Mutating a nanobody against Solenopsis geminata venom allergen 4

The target was venom allergen 4 from Solenopsis geminata.

Target sequence: VDIKELKIMNRILEKCIRTVPKGENDPINPLKNVNVLYCAFSKRGIFTPKGVNTKQYINYCEKTIINPADIKQCKKLISKCIKKVYDRPGPIIERSKNLLSCVLKKGVLELTVYGKKK

Starting nanobody, numbered sequentially along the chain: EVQLVESGGGLVQPGGSLRLSCAASGFLFEYSGMSWVRQAPGKGLEWVAVIWWDGSKKDYVDSVKGRFTISRDNAKKSLYLQMNSLRAEDTAVYYCARNLILSPFYPDLIDVRGQGTLVTVSS

Structure prediction before any mutation:
Amino acid sequence: VDIKELKIMNRILEKCIRTVPKGENDPINPLKNVNVLYCAFSKRGIFTPKGVNTKQYINYCEKTIINPADIKQCKKLISKCIKKVYDRPGPIIERSKNLLSCVLKKGVLELTVYGKKK
Amino acid sequence: EVQLVESGGGLVQPGGSLRLSCAASGFLFEYSGMSWVRQAPGKGLEWVAVIWWDGSKKDYVDSVKGRFTISRDNAKKSLYLQMNSLRAEDTAVYYCARNLILSPFYPDLIDVRGQGTLVTVSS
Repeated sequence: VDIKELKIMNRILEKCIRTVPKGENDPINPLKNVNVLYCAFSKRGIFTPKGVNTKQYINYCEKTIINPADIKQCKKLISKCIKKVYDRPGPIIERSKNLLSCVLKKGVLELTVYGKKK
Repeated sequence: EVQLVESGGGLVQPGGSLRLSCAASGFLFEYSGMSWVRQAPGKGLEWVAVIWWDGSKKDYVDSVKGRFTISRDNAKKSLYLQMNSLRAEDTAVYYCARNLILSPFYPDLIDVRGQGTLVTVSS
């Protein structure tokens, strides 16, 4: 885990939560909202107009996860989502949001310091 | 600007009760973990209690378990500490602090900003 990165990302997440349009069907947990996450990773430079920096995104697991086995699982799950949904043809923004949706569906958030721990 | 204002301290006899309050502004209180920390005379800061952003999980230092209850009201942007069965060892300045967004598990990421509120437990 990287304490400096967590502090930076928390400030970015606050901004994104305030500014992303809200819908009635939005998840109660804002970190499960694809538009919030897209905003946050875009402000952090991992998602760009030219696409997702996939190496940086996969390695972001190391910034937010304490347990080494969970880091490995996080990287594996993100890599699977890249191959399954991101590497398809289509507009970059849609592919990026589909990637985030896949990653959330696989439970990656629950592996991080933002998820509940036993 | 982030503001945390503590209140509710005072002088109380051993075995007594007090309820501390913390008024929060300048941040997304309803998406922040919150903590109480205290500083006894001549000592460093001691973490006392933590509560999850949605109130779903709480934890306490062992010395206060069963006696203290942390709670929050997200609509009022307020944090509370109900202190029962007070002991002389609980004498301290109490501060509220914000934690990581959503998760309170990392107390080394707490932000202490207020003046604190003094609790004195004495016969």

All structures were predicted, and the effects of mutations were computed from interface scores rather than measured.

Trial 1 made I101L and F105P in the binder's CDR3. Ile101 had rested on the target helix at Asn10, Leu13, Glu14 and Ile17, while Phe105 had no consistent contact. The variant ranked about level with the starting design, which remained the incumbent. Leu101 still lay against target Leu13 and Ile17, and its backbone hydrogen-bonded to target Asn10, suggesting that either aliphatic side chain could cover this patch.

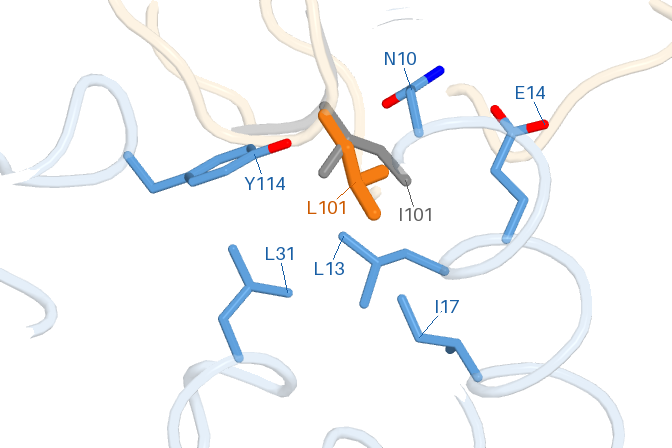
I101L near target Asn10, Leu13, Glu14 and Ile17, with the old side chain gray, the new one orange and target residues blue. The close-ups each come from a single predicted structure, whose polar contacts are dashed; some don't hold up in repeat predictions, and the text doesn't count them.

Trial 2 combined F27E in CDR1 with F105T in CDR3. Phe27 had only grazed target Glu14 and Arg18, and Phe105 had no regular partner. By the score, the pair was inferior to the incumbent. The model could not place this binder reliably, and the sparse original contacts did not explain why.

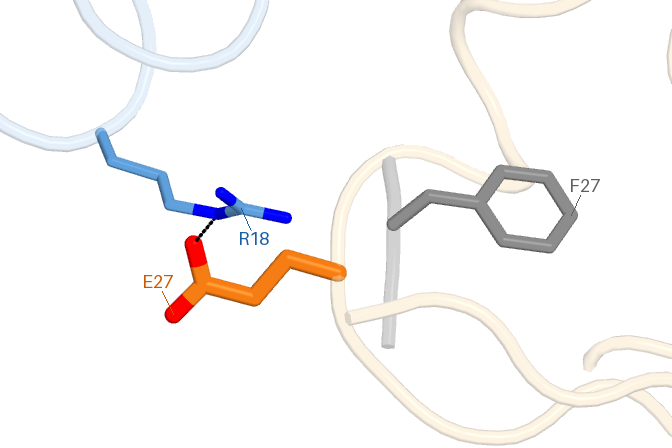
F27E near target Arg18, with the old binder overlaid on the new pose.

Trial 3 introduced G33W in CDR1 and W52N in CDR2. Gly33 had made no lasting contact, whereas Trp52 had lain against target Lys116. This variant ranked lower. Its placement on the target was uncertain, so it was unclear what either the added ring or the removed one did in this setting.

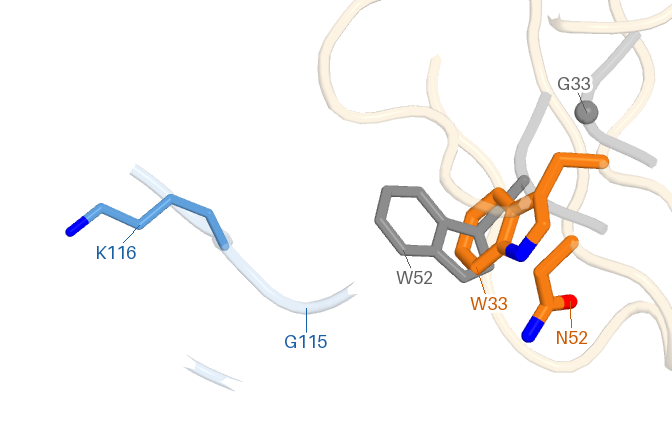
G33W and W52N near target Gly115 and Lys116.

In trial 4, Y31L in CDR1 and W53V in CDR2 exchanged two aromatics for smaller aliphatic residues. Tyr31 had covered target Ile17 and Pro30, and Trp53 had met target loop residues Ile28 and Asn29. The model judged the variant far less likely to bind and found no dependable pose. Broad rings may cover this surface better than short branched chains, although the two losses could not be separated.

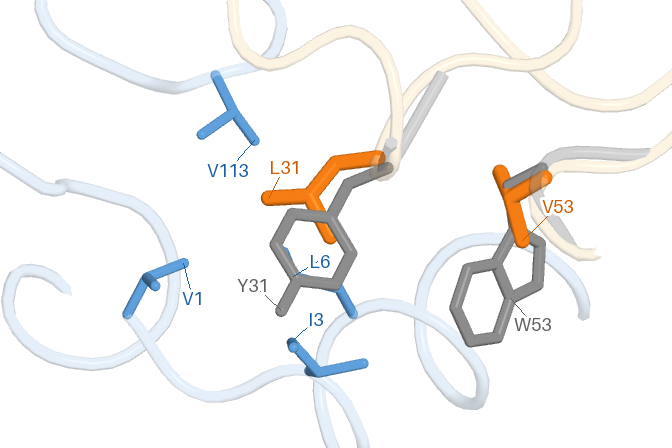
Y31L and W53V near target Val1, Ile3, Leu6 and Val113, with the old binder overlaid on the new pose.

Trial 5 paired S32Y in CDR1 with I101L. Ser32 had lacked a stable contact, and Ile101 had touched target Asn10, Leu13, Glu14 and Ile17. The design was superior by the score and became the incumbent. Tyr32 lay against target Glu14 and hydrogen-bonded to both it and Asn10. Leu101 repeated its contacts from trial 1, and binder Ser103 picked up target Tyr114. Tyrosine probably helped by carrying a hydroxyl to polar helix residues beyond the reach of serine, though it was not tested alone.

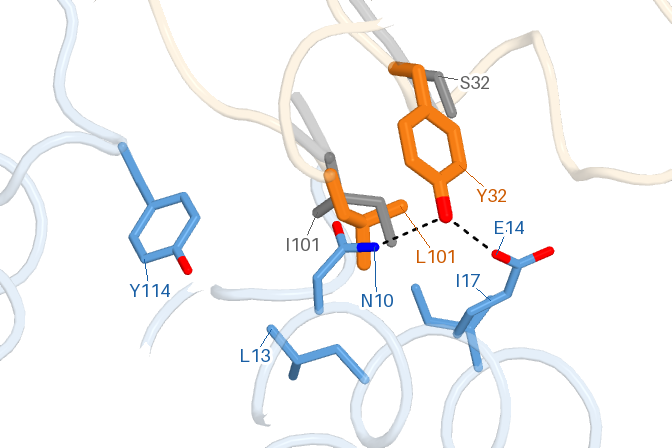
S32Y and I101L near target Asn10, Leu13, Glu14 and Ile17.

Trial 6 applied Y32S and W52D. Tyr32 had hydrogen-bonded to target Asn10 and Glu14, and Trp52 had leaned on target Lys116. The result ranked below the incumbent. Ser32 made no persistent contact, while Asp52 formed a salt bridge with target Lys116. Binder Leu28 also lost a backbone hydrogen bond to target Glu14, and binder Leu109 left target Leu6. A charge pair near the target's C-terminus apparently could not make up for the contacts given up.

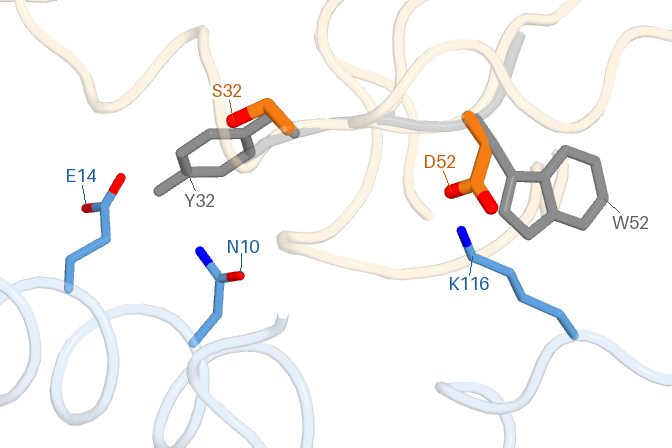
Y32S and W52D near target Asn10, Glu14 and Lys116.

Trial 7 enlarged two residues through G33W and the CDR3 mutation L100F. Gly33 had no target partner, and Leu100 had touched target Leu6 and Asn10. This design ranked far higher and took over as the incumbent. The pose shifted, with Trp33 against target Val113 and Phe100 across target Ile3, Leu6 and Lys7. Binder Leu102 gained target Met9, Leu13 and Tyr60. Meanwhile, binder Tyr32 lost its hydrogen bond to target Asn10, and binder Trp52 and Asp54 let go of target Lys116. The wider nonpolar contact plausibly outweighed these losses, with the credit belonging to the pair.

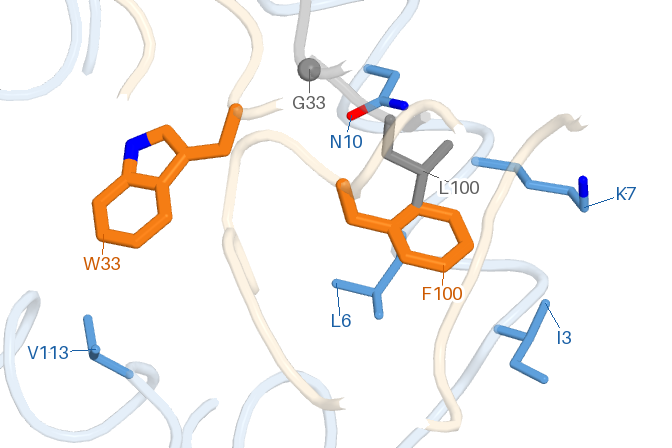
G33W and L100F near target Ile3, Leu6, Lys7, Asn10 and Val113.

Trial 8 made W33G together with I110P in CDR3. Trp33 had covered target Val113, and Ile110 had made no regular contact. Binding became less likely, by the model. Neither new residue engaged the target. Binder Trp52 took up target Val113 and binder Lys57 reached target Tyr114, but binder Tyr32, Leu102 and Ser103 lost contacts with target Asn10, Tyr60 and Thr64, respectively. Removing the ring may have loosened the fit, or proline may have altered the base of CDR3.

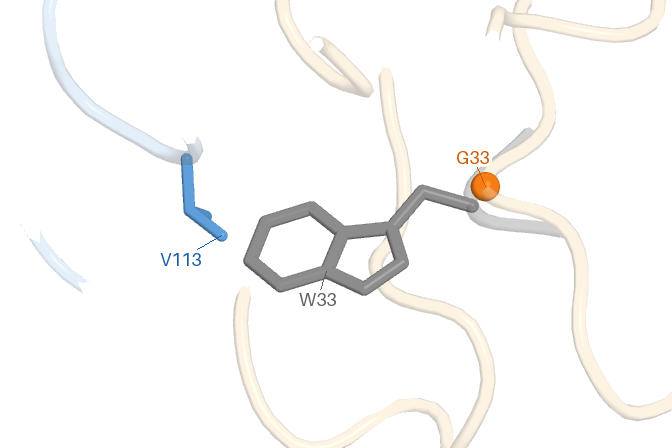
W33G near target Val113.

Trial 9 tested E30R in CDR1 and S103A in CDR3. Glu30 had no settled contact, while Ser103 had touched target Leu6 and hydrogen-bonded to the backbone of target Thr64. The variant proved inferior by the score. Ala103 kept target Leu6 but had no hydroxyl to offer, and Arg30 found no partner. Binder Tyr106 lost a hydrogen bond to the backbone of target Ile66, and binder Leu102 left target Tyr60, although binder Asp62 gained a salt bridge with target Lys118. The serine may have helped hold CDR3 against the target around Thr64.

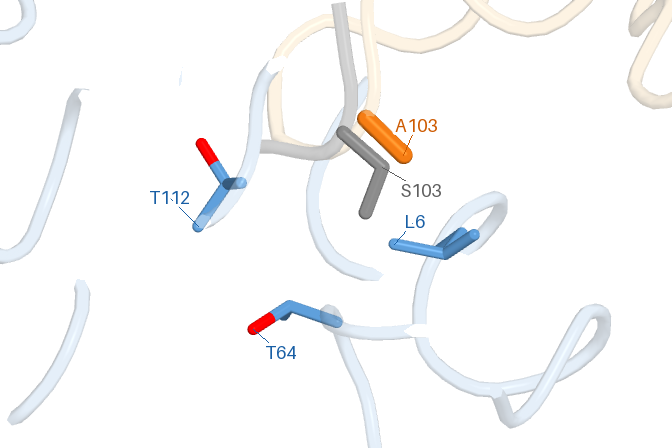
S103A near target Leu6, Thr64 and Thr112.

The mutations in trial 10 were Y32H and L102Y. Tyr32 had rested on target Asn10 and Glu14, hydrogen-bonding to the latter, and Leu102 in CDR3 had sat among target Met9, Leu13, Tyr60 and Thr64. The design ranked far lower, and no reliable binding mode emerged. Tyrosine may have been too bulky or polar for the leucine's site, and histidine may have been too short to keep the hydrogen bond.

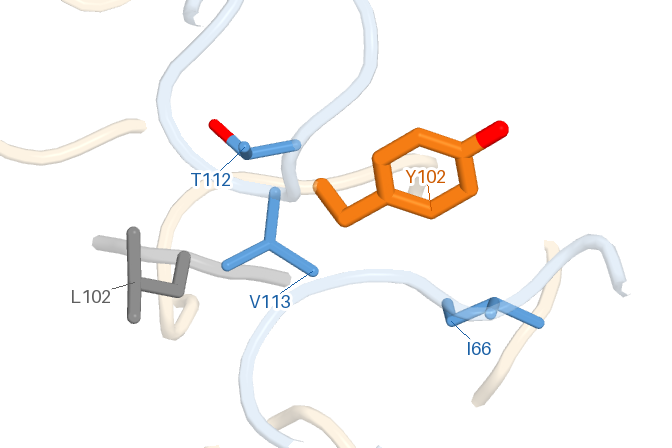
L102Y near target Ile66, Thr112 and Val113, with the old binder overlaid on the new pose.

Trial 11 brought together Y31M and L102Q. Tyr31 had lain over target Ile17 and Pro30, and Leu102 had contacted target Met9, Leu13, Tyr60 and Thr64. By the score this variant was far inferior. Its pose was too uncertain to assign contacts. Glutamine is close to leucine in size, so a polar amide in a largely hydrophobic site was one possible cause, and loss of the ring at binder position 31 was another.

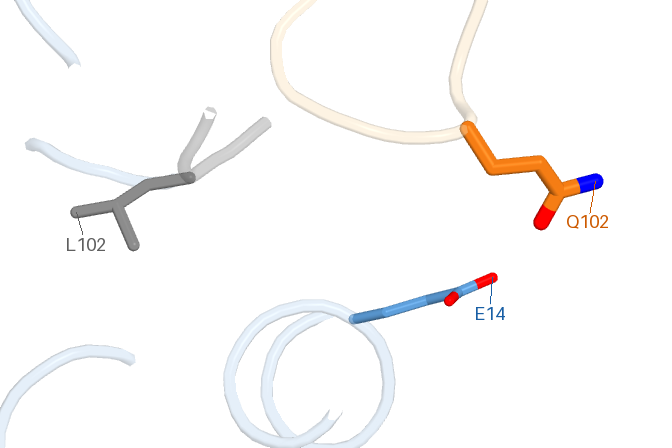
L102Q near target Glu14, with the old binder overlaid on the new pose.

Trial 12 put two tyrosines into CDR3 with F105Y and P107Y. Phe105 had rested against target Tyr114, while Pro107 had no sustained contact. The model rated the design much less likely to bind. In a shifted pose, Tyr105 touched target Ile66, Val113 and Lys117 and hydrogen-bonded to the backbone of target Lys116, and Tyr107 hydrogen-bonded to target Lys117. Binder Tyr32 no longer lay against target Asn10 and Glu14, and binder Trp33 left target Val113. New contacts with the target's tail seemed a poor exchange for those made by CDR1, and the proline may also have shaped the loop.

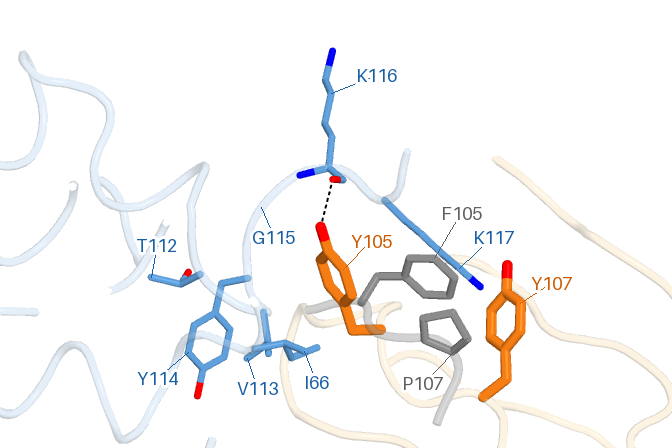
F105Y and P107Y near target Ile66, Val113, Tyr114, Lys116 and Lys117.

Trial 13 combined W52N with N99H in CDR3. Trp52 by then had no stable target contact, and Asn99 only brushed target Asn10. The variant ranked higher and became the incumbent. Asn52 likewise had no partner, and His99 touched target Asn10 only lightly, so the contacts did not explain the gain. W52N had also been part of the lower-ranked pair in trial 3, so a mutation could not be judged from one pairing.

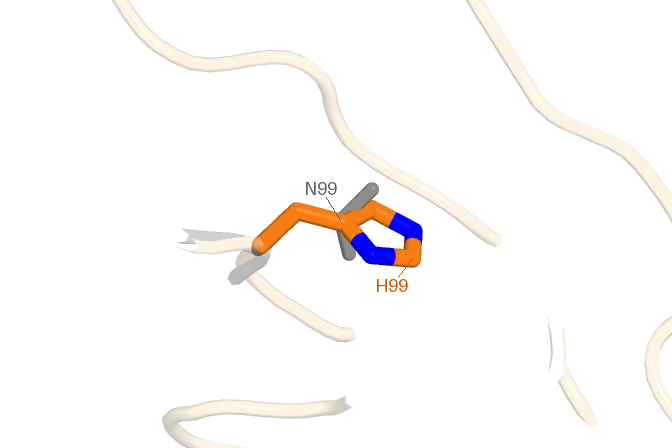
N99H, with no target residue near enough to be drawn.

Trial 14 made W53T and F100L. Trp53 had covered target Ile28 and Asn29, and Phe100 had spanned target Ile3, Leu6 and Lys7. The design ranked far below the incumbent. Thr53 made no lasting contact, and Leu100 returned to target Leu6 and Asn10. As the pose moved, binder Leu101 gained target Glu14 and Ile17, but binder Tyr31 lost target Ile17 and binder Trp33 lost target Val113. One or both large rings probably helped set the binder's orientation.

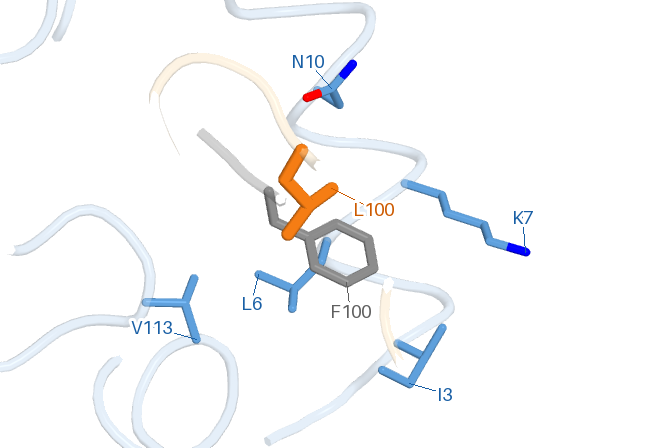
F100L near target Ile3, Leu6, Lys7 and Asn10.

Trial 15 changed adjacent CDR3 residues with L101T and L102T. Leu101 had touched target Asn10, Leu13 and Leu31, with a backbone hydrogen bond to Asn10, and Leu102 had met target Met9, Leu13, Tyr60 and Thr64. Binding was far less likely according to the model, which settled on no clear pose. Shorter and more polar than leucine, threonine presumably covered the hydrophobic surface around target Leu13 poorly.

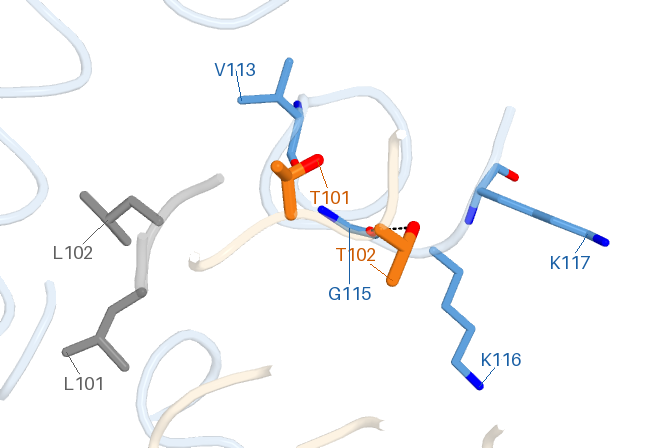
L101T and L102T near target Val113, Gly115, Lys116 and Lys117, with the old binder overlaid on the new pose.

Trial 16 paired W53N with L109P in CDR3. Trp53 had contacted target Ile28 and Asn29, and Leu109 had lain on target Val1 and Ile3. The variant was greatly inferior by the score. Neither replacement held a contact, and the binder shifted. Its Phe100 gained target Asn10, to which its Tyr32 now hydrogen-bonded, but Tyr32 no longer rested on the helix and its Trp33 left target Val113. Losing two outlying hydrophobic contacts may have unseated the binder, and proline could also have distorted CDR3.

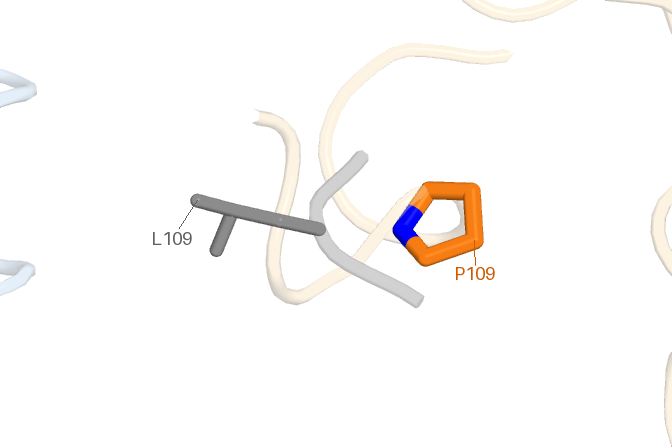
L109P, with the old binder overlaid on the new pose and no target residue near enough to be drawn.

Trial 17 introduced L28R in CDR1 along with F100T. Leu28 had lain against target Glu14, Ile17 and Arg18, with a backbone hydrogen bond to Glu14, and Phe100 had covered target Ile3, Leu6 and Lys7. The design ranked much lower and could not be placed with confidence. Arginine may have been repelled by target Arg18, and threonine offered little of the ring's nonpolar surface.

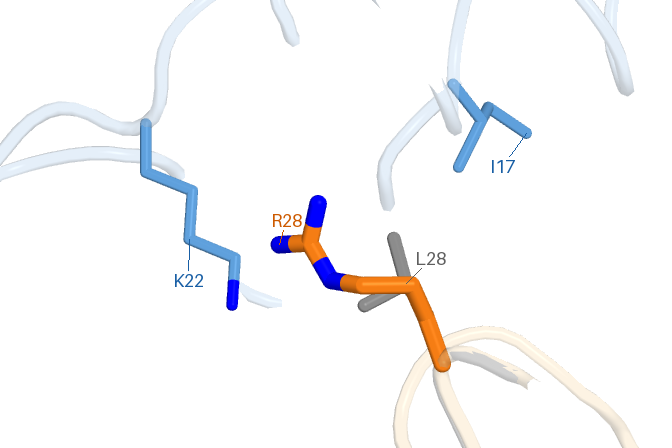
L28R near target Ile17 and Lys22, with the old binder overlaid on the new pose.

The best design overall came from trial 13 and carried S32Y, G33W, W52N, N99H, L100F and I101L. It ranked far higher than the starting nanobody, and its interface was predicted with confidence.

Final sequence: EVQLVESGGGLVQPGGSLRLSCAASGFLFEYYWMSWVRQAPGKGLEWVAVINWDGSKKDYVDSVKGRFTISRDNAKKSLYLQMNSLRAEDTAVYYCARHFLLSPFYPDLIDVRGQGTLVTVSS

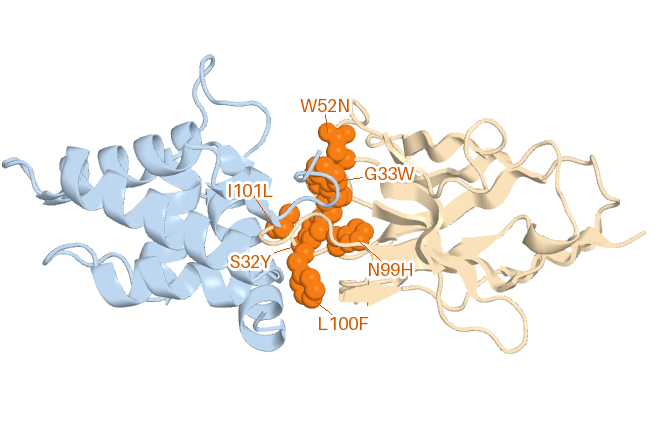
The final complex, with the target pale blue, the binder pale orange and side chains that differ from the start as orange spheres.

The predictions favored a binder that covered the target's N-terminal helix and its surroundings with hydrophobic CDR3 side chains. This meant phenylalanine at binder position 100 over target Ile3, Leu6 and Lys7, leucine or isoleucine at 101 against target Leu13, and leucine at 102 among target Met9, Leu13 and Tyr60. The favored polar contacts joined binder Tyr32 to target Glu14, binder Ser103 to the backbone of target Thr64, and binder Asp111, which was never varied, to target Lys7 and Asn10. Around these, the model preferred aromatic rings at binder positions 31, 33 and 53, facing target Pro30, Val113 and Ile28, respectively, and leucines at 28 and 109. Binder Pro104, Phe105 and Tyr106 lay along target Thr112 to Tyr114.

The predictions disfavored variants that put polar residues at binder positions 100 to 102, shrank the contacting aromatics, placed proline at 109 or 110, or traded helix contacts for the target's C-terminal lysines. Because every trial changed two residues, these preferences at individual positions remained inferences.